# Designing a nanobody against ThiS

How does a binder grip a surface where oily and polar groups lie side by side? Covering a nonpolar side chain releases ordered water, but covering a charge or an amide strips away hydrogen bonds that then need replacing. The site considered here poses this problem, with leucines, glutamates and lysines spread over strands, loops and a helix. It belongs to ThiS from Pseudomonadota, a small sulfur carrier in thiamine biosynthesis.

Target sequence: MITLTLNGEELQLEDNTNIVQLLQKLNLENKRLAVEINQQIVSRSDFNHHILQNQDKVEIVQAIGGGCNNQKY

The binder is a nanobody, a single antibody domain whose binding loops are called CDR1, CDR2 and CDR3.

Starting design: QVKLEESGGGLVQAGRSLRLSCAASEHLSNLLVMGWFRQAPGKERESVAVIARIIGSISYADSVKGRFTISRDNAKKTLYLQMNSLKPEDTAVYYCAAKPISLLSPDSWGQGTQVTVSS

Predicted structure:
Amino acid sequence: MITLTLNGEELQLEDNTNIVQLLQKLNLENKRLAVEINQQIVSRSDFNHHILQNQDKVEIVQAIGGGCNNQKY
Amino acid sequence: QVKLEESGGGLVQAGRSLRLSCAASEHLSNLLVMGWFRQAPGKERESVAVIARIIGSISYADSVKGRFTISRDNAKKTLYLQMNSLKPEDTAVYYCAAKPISLLSPDSWGQGTQVTVSS
Repeated sequence: MITLTLNGEELQLEDNTNIVQLLQKLNLENKRLAVEINQQIVSRSDFNHHILQNQDKVEIVQAIGGGCNNQKY
Repeated sequence: QVKLEESGGGLVQAGRSLRLSCAASEHLSNLLVMGWFRQAPGKERESVAVIARIIGSISYADSVKGRFTISRDNAKKTLYLQMNSLKPEDTAVYYCAAKPISLLSPDSWGQGTQVTVSS
């Protein structure tokens, strides 16, 4: 079990959860989003490799305009 | 674990409207995702309308866009589905479902309410 902050709210989830799995649980996997963890933007191409850690501060925001929805970049 | 109870189903003529209600046993702020799903006989259960609370995102199935509206009343701990311009194809058991703020907890599902749309 880990505890992180998501958009200012505490959230508990299983160990070894990556960003793709988190977005799936939140029903956000098909939305154009920017993800910031500990004040650092994470590229969508890294979502399935990035393992969330205890005490991470995660911010998810809806991306407007111009963004690429291809995770390889 | 939050308990969910649907109401408002029934038999209705095509072109008419129906509103479903889902009463929750807890404040809706304890839920990260809440929504309505439906299952017609012989079909897989499908998403109808879903709120992802943390960014206020609402998603609708293409088949119901413009006809159905999901909403909530936090004071009454109730989720609603307003179903306008009903079609026979909307006939299904409708379920309320929610994902709690702890992702270690299982999702909660209501018992379902039957909606039947006659031509």

All structures and binding changes here are computed predictions, not measurements. Residues are numbered sequentially along each chain, without an antibody numbering scheme. Every mutation is in the binder, and each variant is built from the best design so far and compared with it.

1. Problem: Which direction does binding move with S57R? Solution: Downward, in the prediction. This CDR2 serine hydrogen-bonds to target K31, and with arginine in its place the binder has no reliably modelled position. A long, positive side chain beside a lysine may be repelled or crowded. The starting design stays.

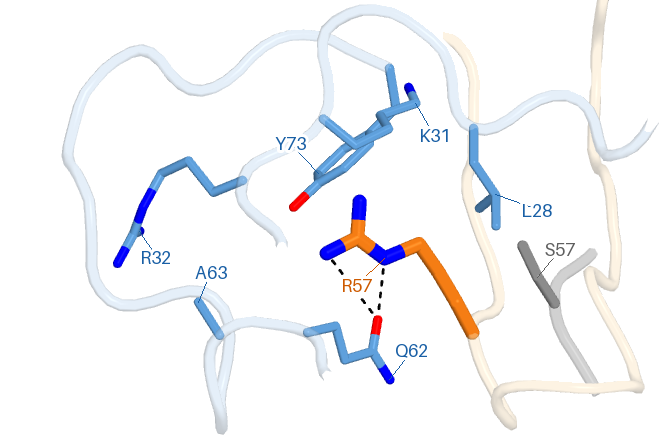
S57R near target K31, R32 and Q62, with the old side chain gray, the new one orange and target residues blue. Each close-up shows one of several predicted models, with close polar atoms joined by dashes; only those that persist from model to model count as bonds in the text.

2. Problem: Is the I55V variant a stronger binder? Solution: No, it is predicted to bind about as well. In CDR2, I55 rests against target L28 and I60, and valine, one carbon smaller, reaches both. The backbone of binder I54 also gains a hydrogen bond to target N7. This nonpolar patch seems to accept either branched side chain, and the mutation is not kept.

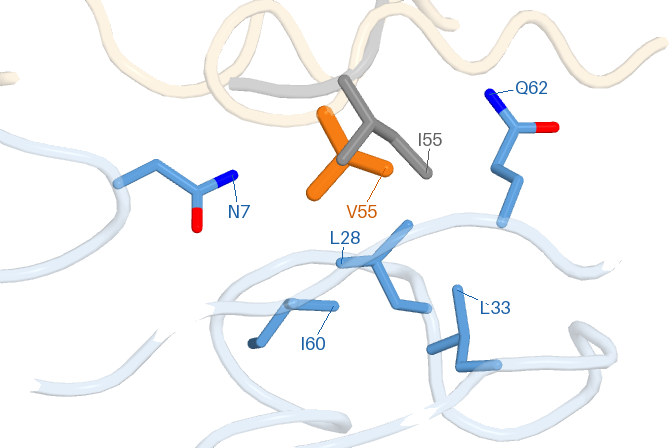
I55V with target N7, L28, I60 and Q62.

3. Problem: How would binding shift if the binder took on L32I+S102N? Solution: It would be expected to strengthen. In CDR3, S102 only grazes target Q12, whereas the longer asparagine lies against it and forms a hydrogen bond, as two amides readily can. In CDR1, isoleucine at 32 keeps the contact with target L26 but loses target L11. The new bond is a plausible benefit, though this variant cannot separate the two mutations. Both are carried forward.

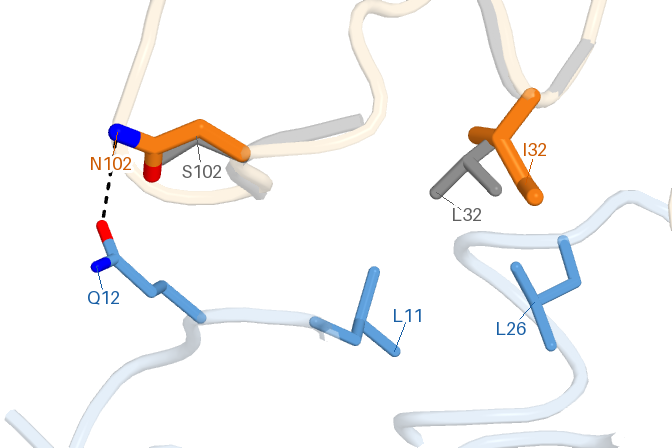
L32I+S102N with target L11, Q12 and L26.

4. Problem: Which way does binding move with K99L? Solution: Steeply downward, the model predicts. K99 in CDR3 lies against target K25, and so does leucine, while binder I54 gains a backbone hydrogen bond to target N7. Removing one of two neighbouring positive charges might sound helpful, and these contacts do not explain the loss.

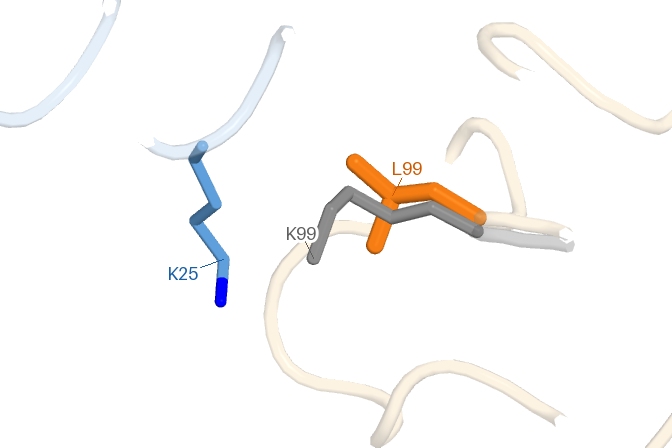
K99L beside target K25.

5. Problem: Is the R53D variant a stronger binder? Solution: No, it is predicted to be far weaker. R53 in CDR2 forms a salt bridge with target E9, and the aspartate variant yields no trustworthy complex. The likely reason is that a short, negative side chain now faces a negative glutamate, turning attraction into repulsion.

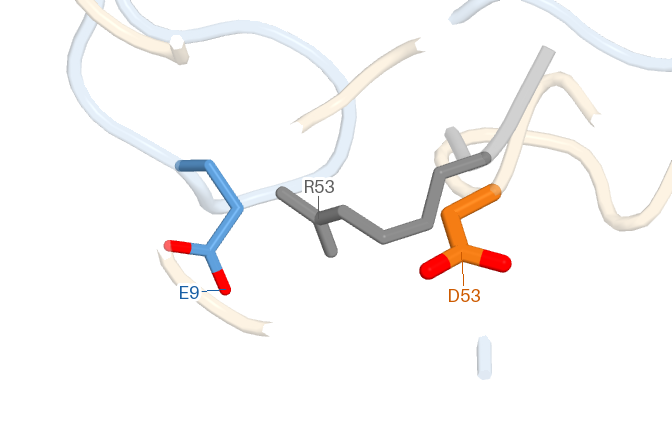
R53D beside target E9.

6. Problem: How would binding shift with L103W+L104N? Solution: It would likely weaken greatly, by the computation. These CDR3 leucines cover a broad area: L103 nestles among target L11, L13 and K25 and pairs its backbone with that of target Q12, while L104 meets target M1, L13 and E14. The variant cannot be placed with confidence. Tryptophan may be too bulky, asparagine too polar, or both.

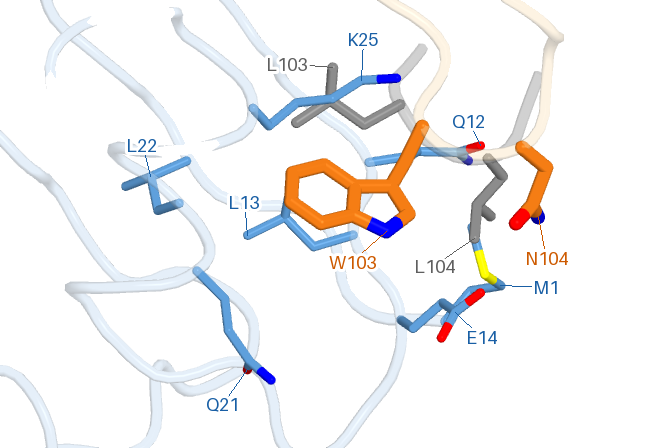
L103W+L104N with target M1, Q12, L13, E14 and K25.

7. Problem: Which direction does binding take with I55S+S59I? Solution: Sharply downward, in the model. Beforehand, binder I55 touches target L28, I60 and Q62, and binder S59 hydrogen-bonds to target K31. Afterward, the arrangement of the two proteins is uncertain. Each CDR2 mutation could be a mismatch, since one puts a small hydroxyl on an oily patch and the other takes a hydroxyl away from a lysine.

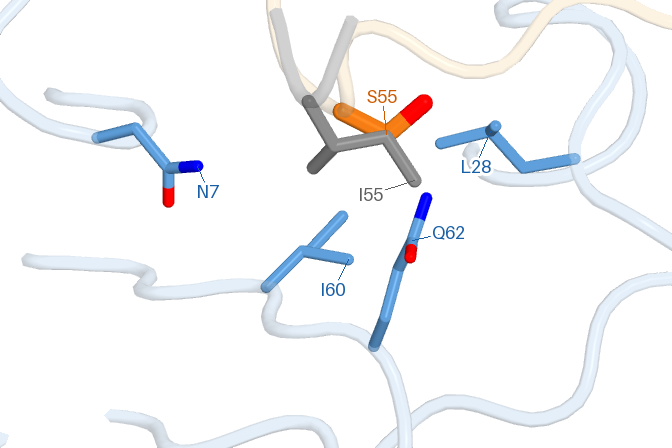
I55S near target N7, L28, I60 and Q62, with the variant laid onto the earlier design's pose.

8. Problem: Does I55V+S57L+K99L make a stronger binder? Solution: No, its predicted binding is much weaker. Valine keeps target L28 and I60 but loses Q62, and leucine at 99 touches target L26 as well as K25. Leucine at 57 leans on target K31 without serine's hydrogen bond, and the bonds to that residue from binder S59 and the I58 backbone vanish too. Those losses may hurt, but K99L does badly enough alone that it could account for the result.

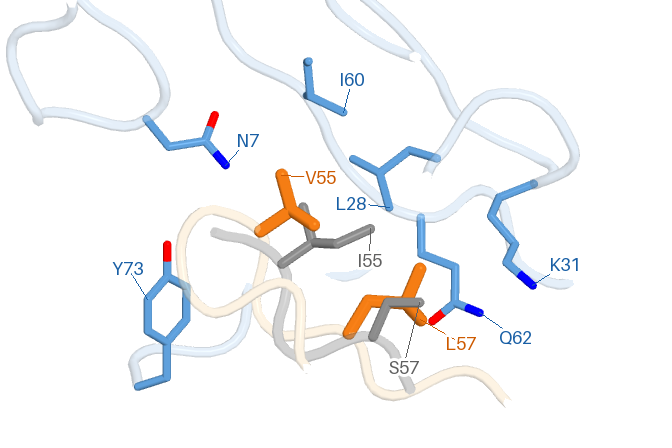
I55V+S57L with target L28, K31, I60 and Q62.

9. Problem: How would binding respond to N102Y+L104F? Solution: It is expected to fall a long way. Binder N102 hydrogen-bonds to target Q12, and binder L104 sits against target M1, L13 and E14. With aromatic rings at both CDR3 positions, no dependable binding geometry emerges. The rings may be too large for a loop lying so close to the target strand, though neither can be blamed individually.

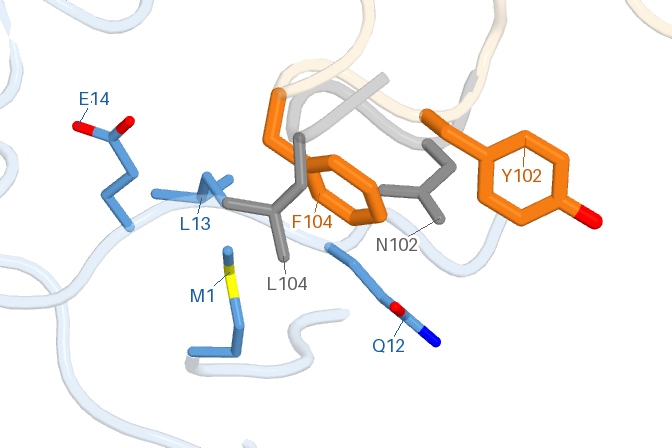
N102Y+L104F with target M1, Q12, L13 and E14.

10. Problem: Which direction does binding move with I58P? Solution: Downward, as computed. I58 in CDR2 hydrogen-bonds to target K31 through its backbone, whereas proline only brushes that residue. Nearby, binder I54 trades target E9 for L28 and I60, and binder I55 picks up target K31. Proline restricts the backbone and lacks an amide hydrogen, so it probably disturbs the shape that supports the bond.

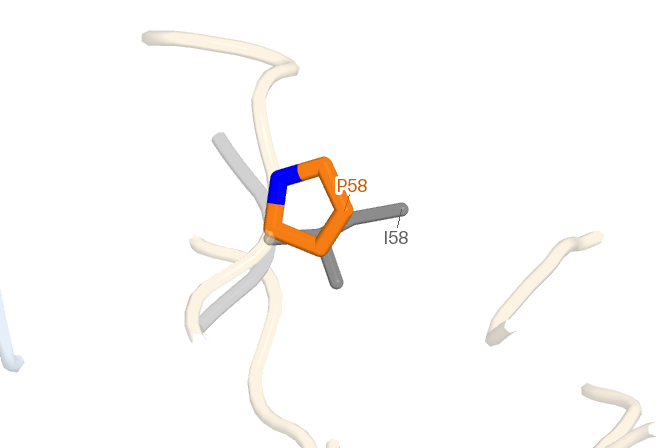
I58P, with no target residue close enough to be drawn.

11. Problem: Is the V50E variant a stronger binder? Solution: No, it is modelled as weaker. V50 in CDR2 rests on target N27, and glutamate makes a hydrogen bond there instead. Binder I54 likewise swaps packing for a backbone bond to target N7, but binder A52 loses target L28, and binder I58 loses its bond to target K31. The new bonds apparently do not repay these losses and the cost of drawing a charge out of water.

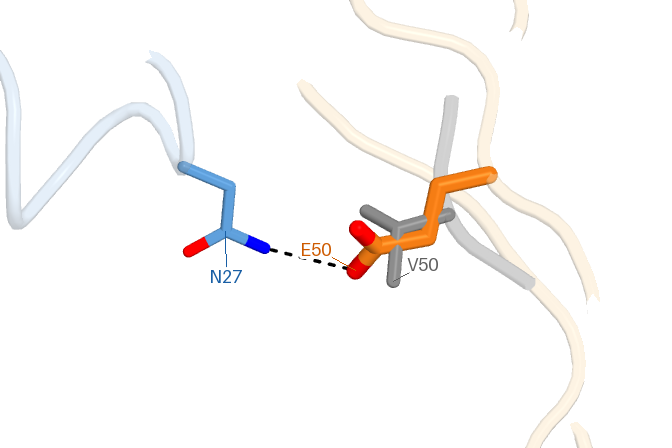
V50E beside target N27.

12. Problem: How would binding shift if the binder took on A52Y+L103D+L104D? Solution: It is predicted to weaken severely. A52 in CDR2 touches target L28, and the two CDR3 leucines cover a patch that includes target M1, L11 and L13. The model finds no convincing fit for the variant. Aspartates would cover that patch poorly and may repel target E14, while tyrosine could overfill alanine's space.

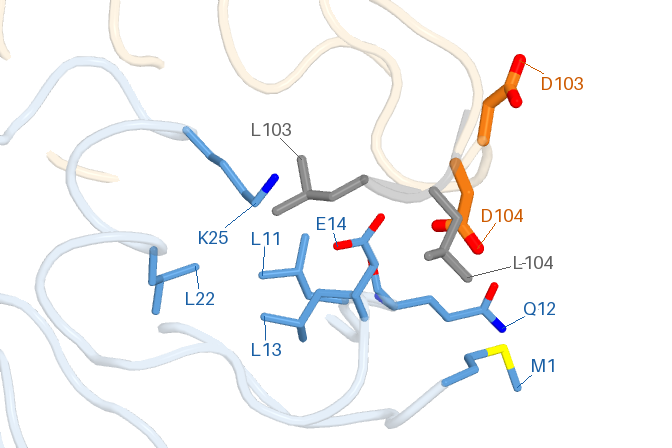
L103D+L104D near target M1, L11, L13, E14 and K25, with the variant laid onto the earlier design's pose.

13. Problem: Which way does binding go with I101Q+N102I? Solution: Far downward, in the prediction. In CDR3, I101 contacts target E9 and N102 hydrogen-bonds to target Q12. The mutations reverse this order of nonpolar and polar side chains, leaving the binder's placement unresolved. Isoleucine cannot make asparagine's side-chain bond, which may matter, but the glutamine could contribute too.

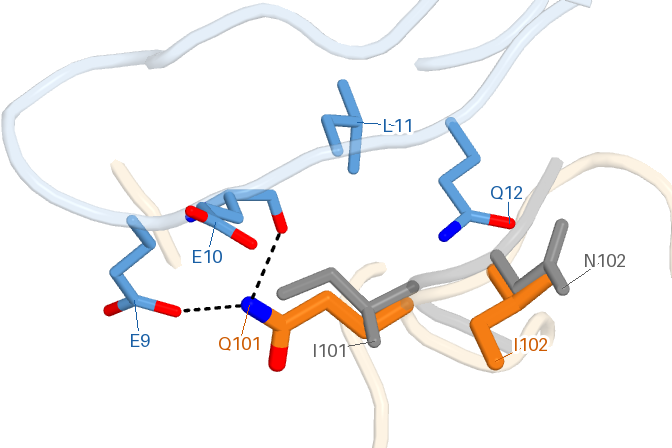
I101Q+N102I with target E9, E10, L11 and Q12.

14. Problem: Is the I101M variant a stronger binder? Solution: Yes, it is predicted to be stronger. Where isoleucine meets target E9, methionine lies on target L11, and its backbone hydrogen-bonds to the backbone of target Q12. Binder I32 also reaches target L11, and binder I54 gains a backbone bond to target N7. The flexible, unbranched side chain probably finds a better nonpolar partner and lets CDR3 settle along the strand. I101M joins the best design so far.

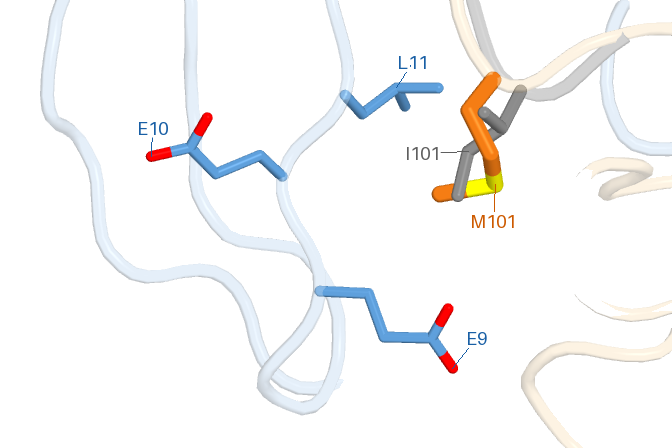
I101M with target E9, E10 and L11.

15. Problem: How would binding change with M101N+N102S+L103Y? Solution: It would be expected to weaken greatly. Asparagine at 101 only skims target E10, L11 and Q12, although serine at 102 still hydrogen-bonds to Q12. Tyrosine at 103 leaves target L11 and K25 and lies across M1, Q12, L13 and E14, while binder L104 loses target Q12 and L13. Neither 101 nor 103 keeps its backbone bond to target Q12, suggesting that the loop has slipped out of alignment.

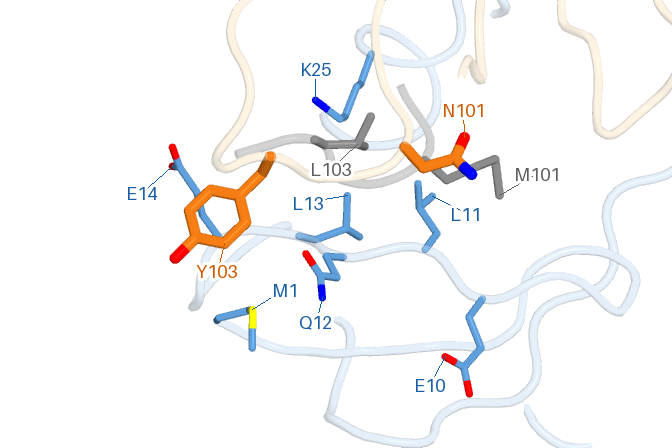
M101N+L103Y with target M1, L11, Q12, L13 and E14.

16. Problem: Which direction does binding move with I54H? Solution: Steeply downward, according to the model. I54 in CDR2 fits against target L6, N7 and E9, with a backbone hydrogen bond to N7. Histidine instead touches and hydrogen-bonds to target E59, and the binder sits differently on the target. A polar ring seems unable to fill isoleucine's role in the original arrangement.

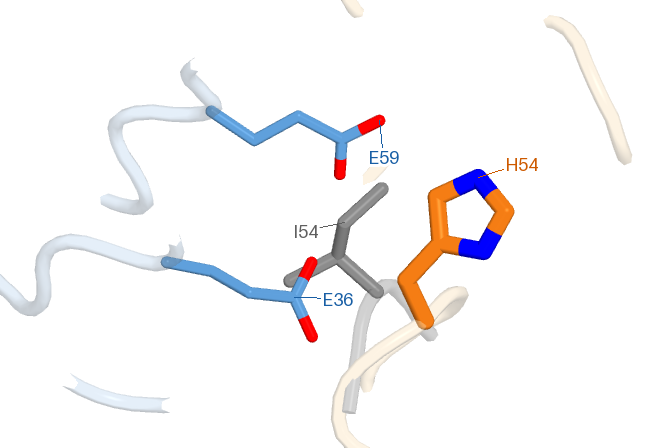
I54H near target E36 and E59, with the old binder laid onto the new pose.

17. Problem: Does A52T+I54L+I58Y make a stronger binder? Solution: Yes, its computed binding is stronger. In CDR2, threonine keeps alanine's contact with target L28, reaches target L26 and hydrogen-bonds to the L26 backbone. Leucine at 54 retains target L6 and E9 and the backbone bond to N7, and tyrosine at 58 preserves the backbone bond to target K31. Binder I55 gains target L6, while binder I32 loses target L11. Threonine's added bond is an appealing explanation, but no variant isolates it. All three mutations are kept.

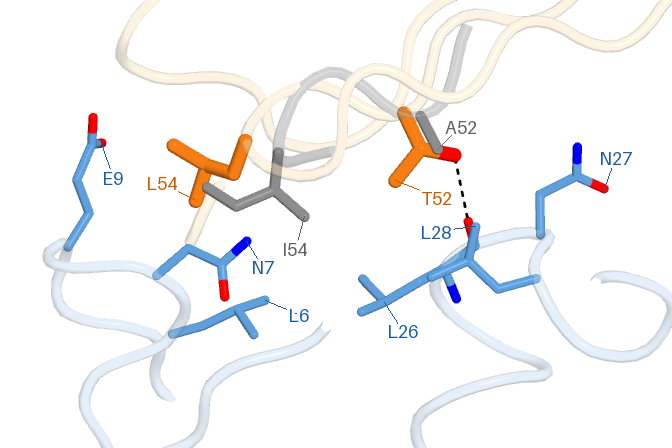
A52T+I54L with target L6, N7, E9, L26 and L28.

18. Problem: How would binding shift if the binder took on I32L? Solution: It would likely weaken, the model predicts. This restores the starting CDR1 residue, and both isomers rest on target L26, so the contacts alone do not explain the difference. Isoleucine's branching may fit slightly differently, and in this background it is preferred in its own right. I32 stays.

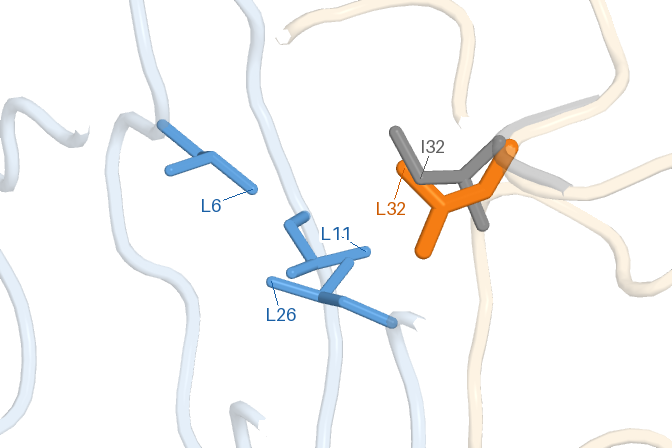
I32L with target L6, L11 and L26.

The best design overall is variant 17, which carries L32I+A52T+I54L+I58Y+I101M+S102N. It is predicted to bind far better than the starting design, and its interface is modelled with confidence.

Final design: QVKLEESGGGLVQAGRSLRLSCAASEHLSNLIVMGWFRQAPGKERESVAVITRLIGSYSYADSVKGRFTISRDNAKKTLYLQMNSLKPEDTAVYYCAAKPMNLLSPDSWGQGTQVTVSS

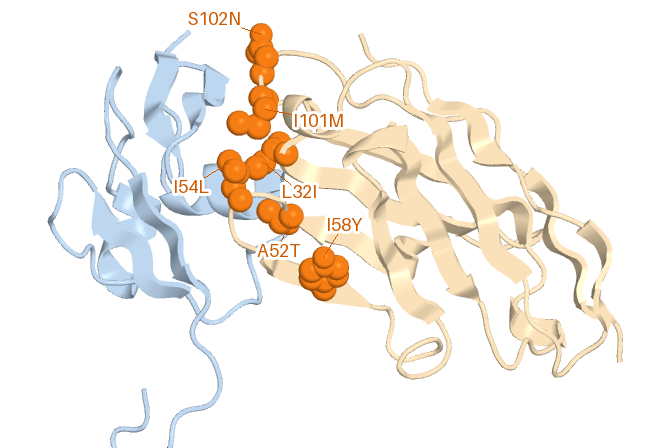
The whole final complex, with the target pale blue, the binder pale orange and side chains that differ from the start as orange spheres.

What does this target want from a binder? The predictions favor medium-sized nonpolar side chains over its leucines, with hydrogen bonds holding the loops in line. In CDR3, that means flexible M101 on target L11, the amide of N102 on target Q12, and leucines at 103 and 104 around target L13. The backbones of binder residues 101 and 103 pair with that of target Q12. Against the target helix, the model favors binder I32 on L26, where the unvaried binder V33 also sits, and lysine over leucine at binder position 99 beside target K25.

In CDR2, the predictions favor positive R53 opposite target E9, and aliphatic side chains at 54 and 55 over target L6, L28 and I60. Compact binder residues V50 and T52 suit the target stretch from L26 to L28, while the hydroxyl of binder S59 and the backbone at 58 hold target K31.

The predictions argue against acidic residues at binder positions 50 and 53, histidine at 54, arginine at 57 and proline at 58. They also disfavor aromatic rings at 102 through 104, and polar or charged replacements at 55, 101, 103 and 104, although that evidence comes only from combined mutations. Throughout, a new hydrogen bond looks most useful when the packing and backbone bonds around it survive.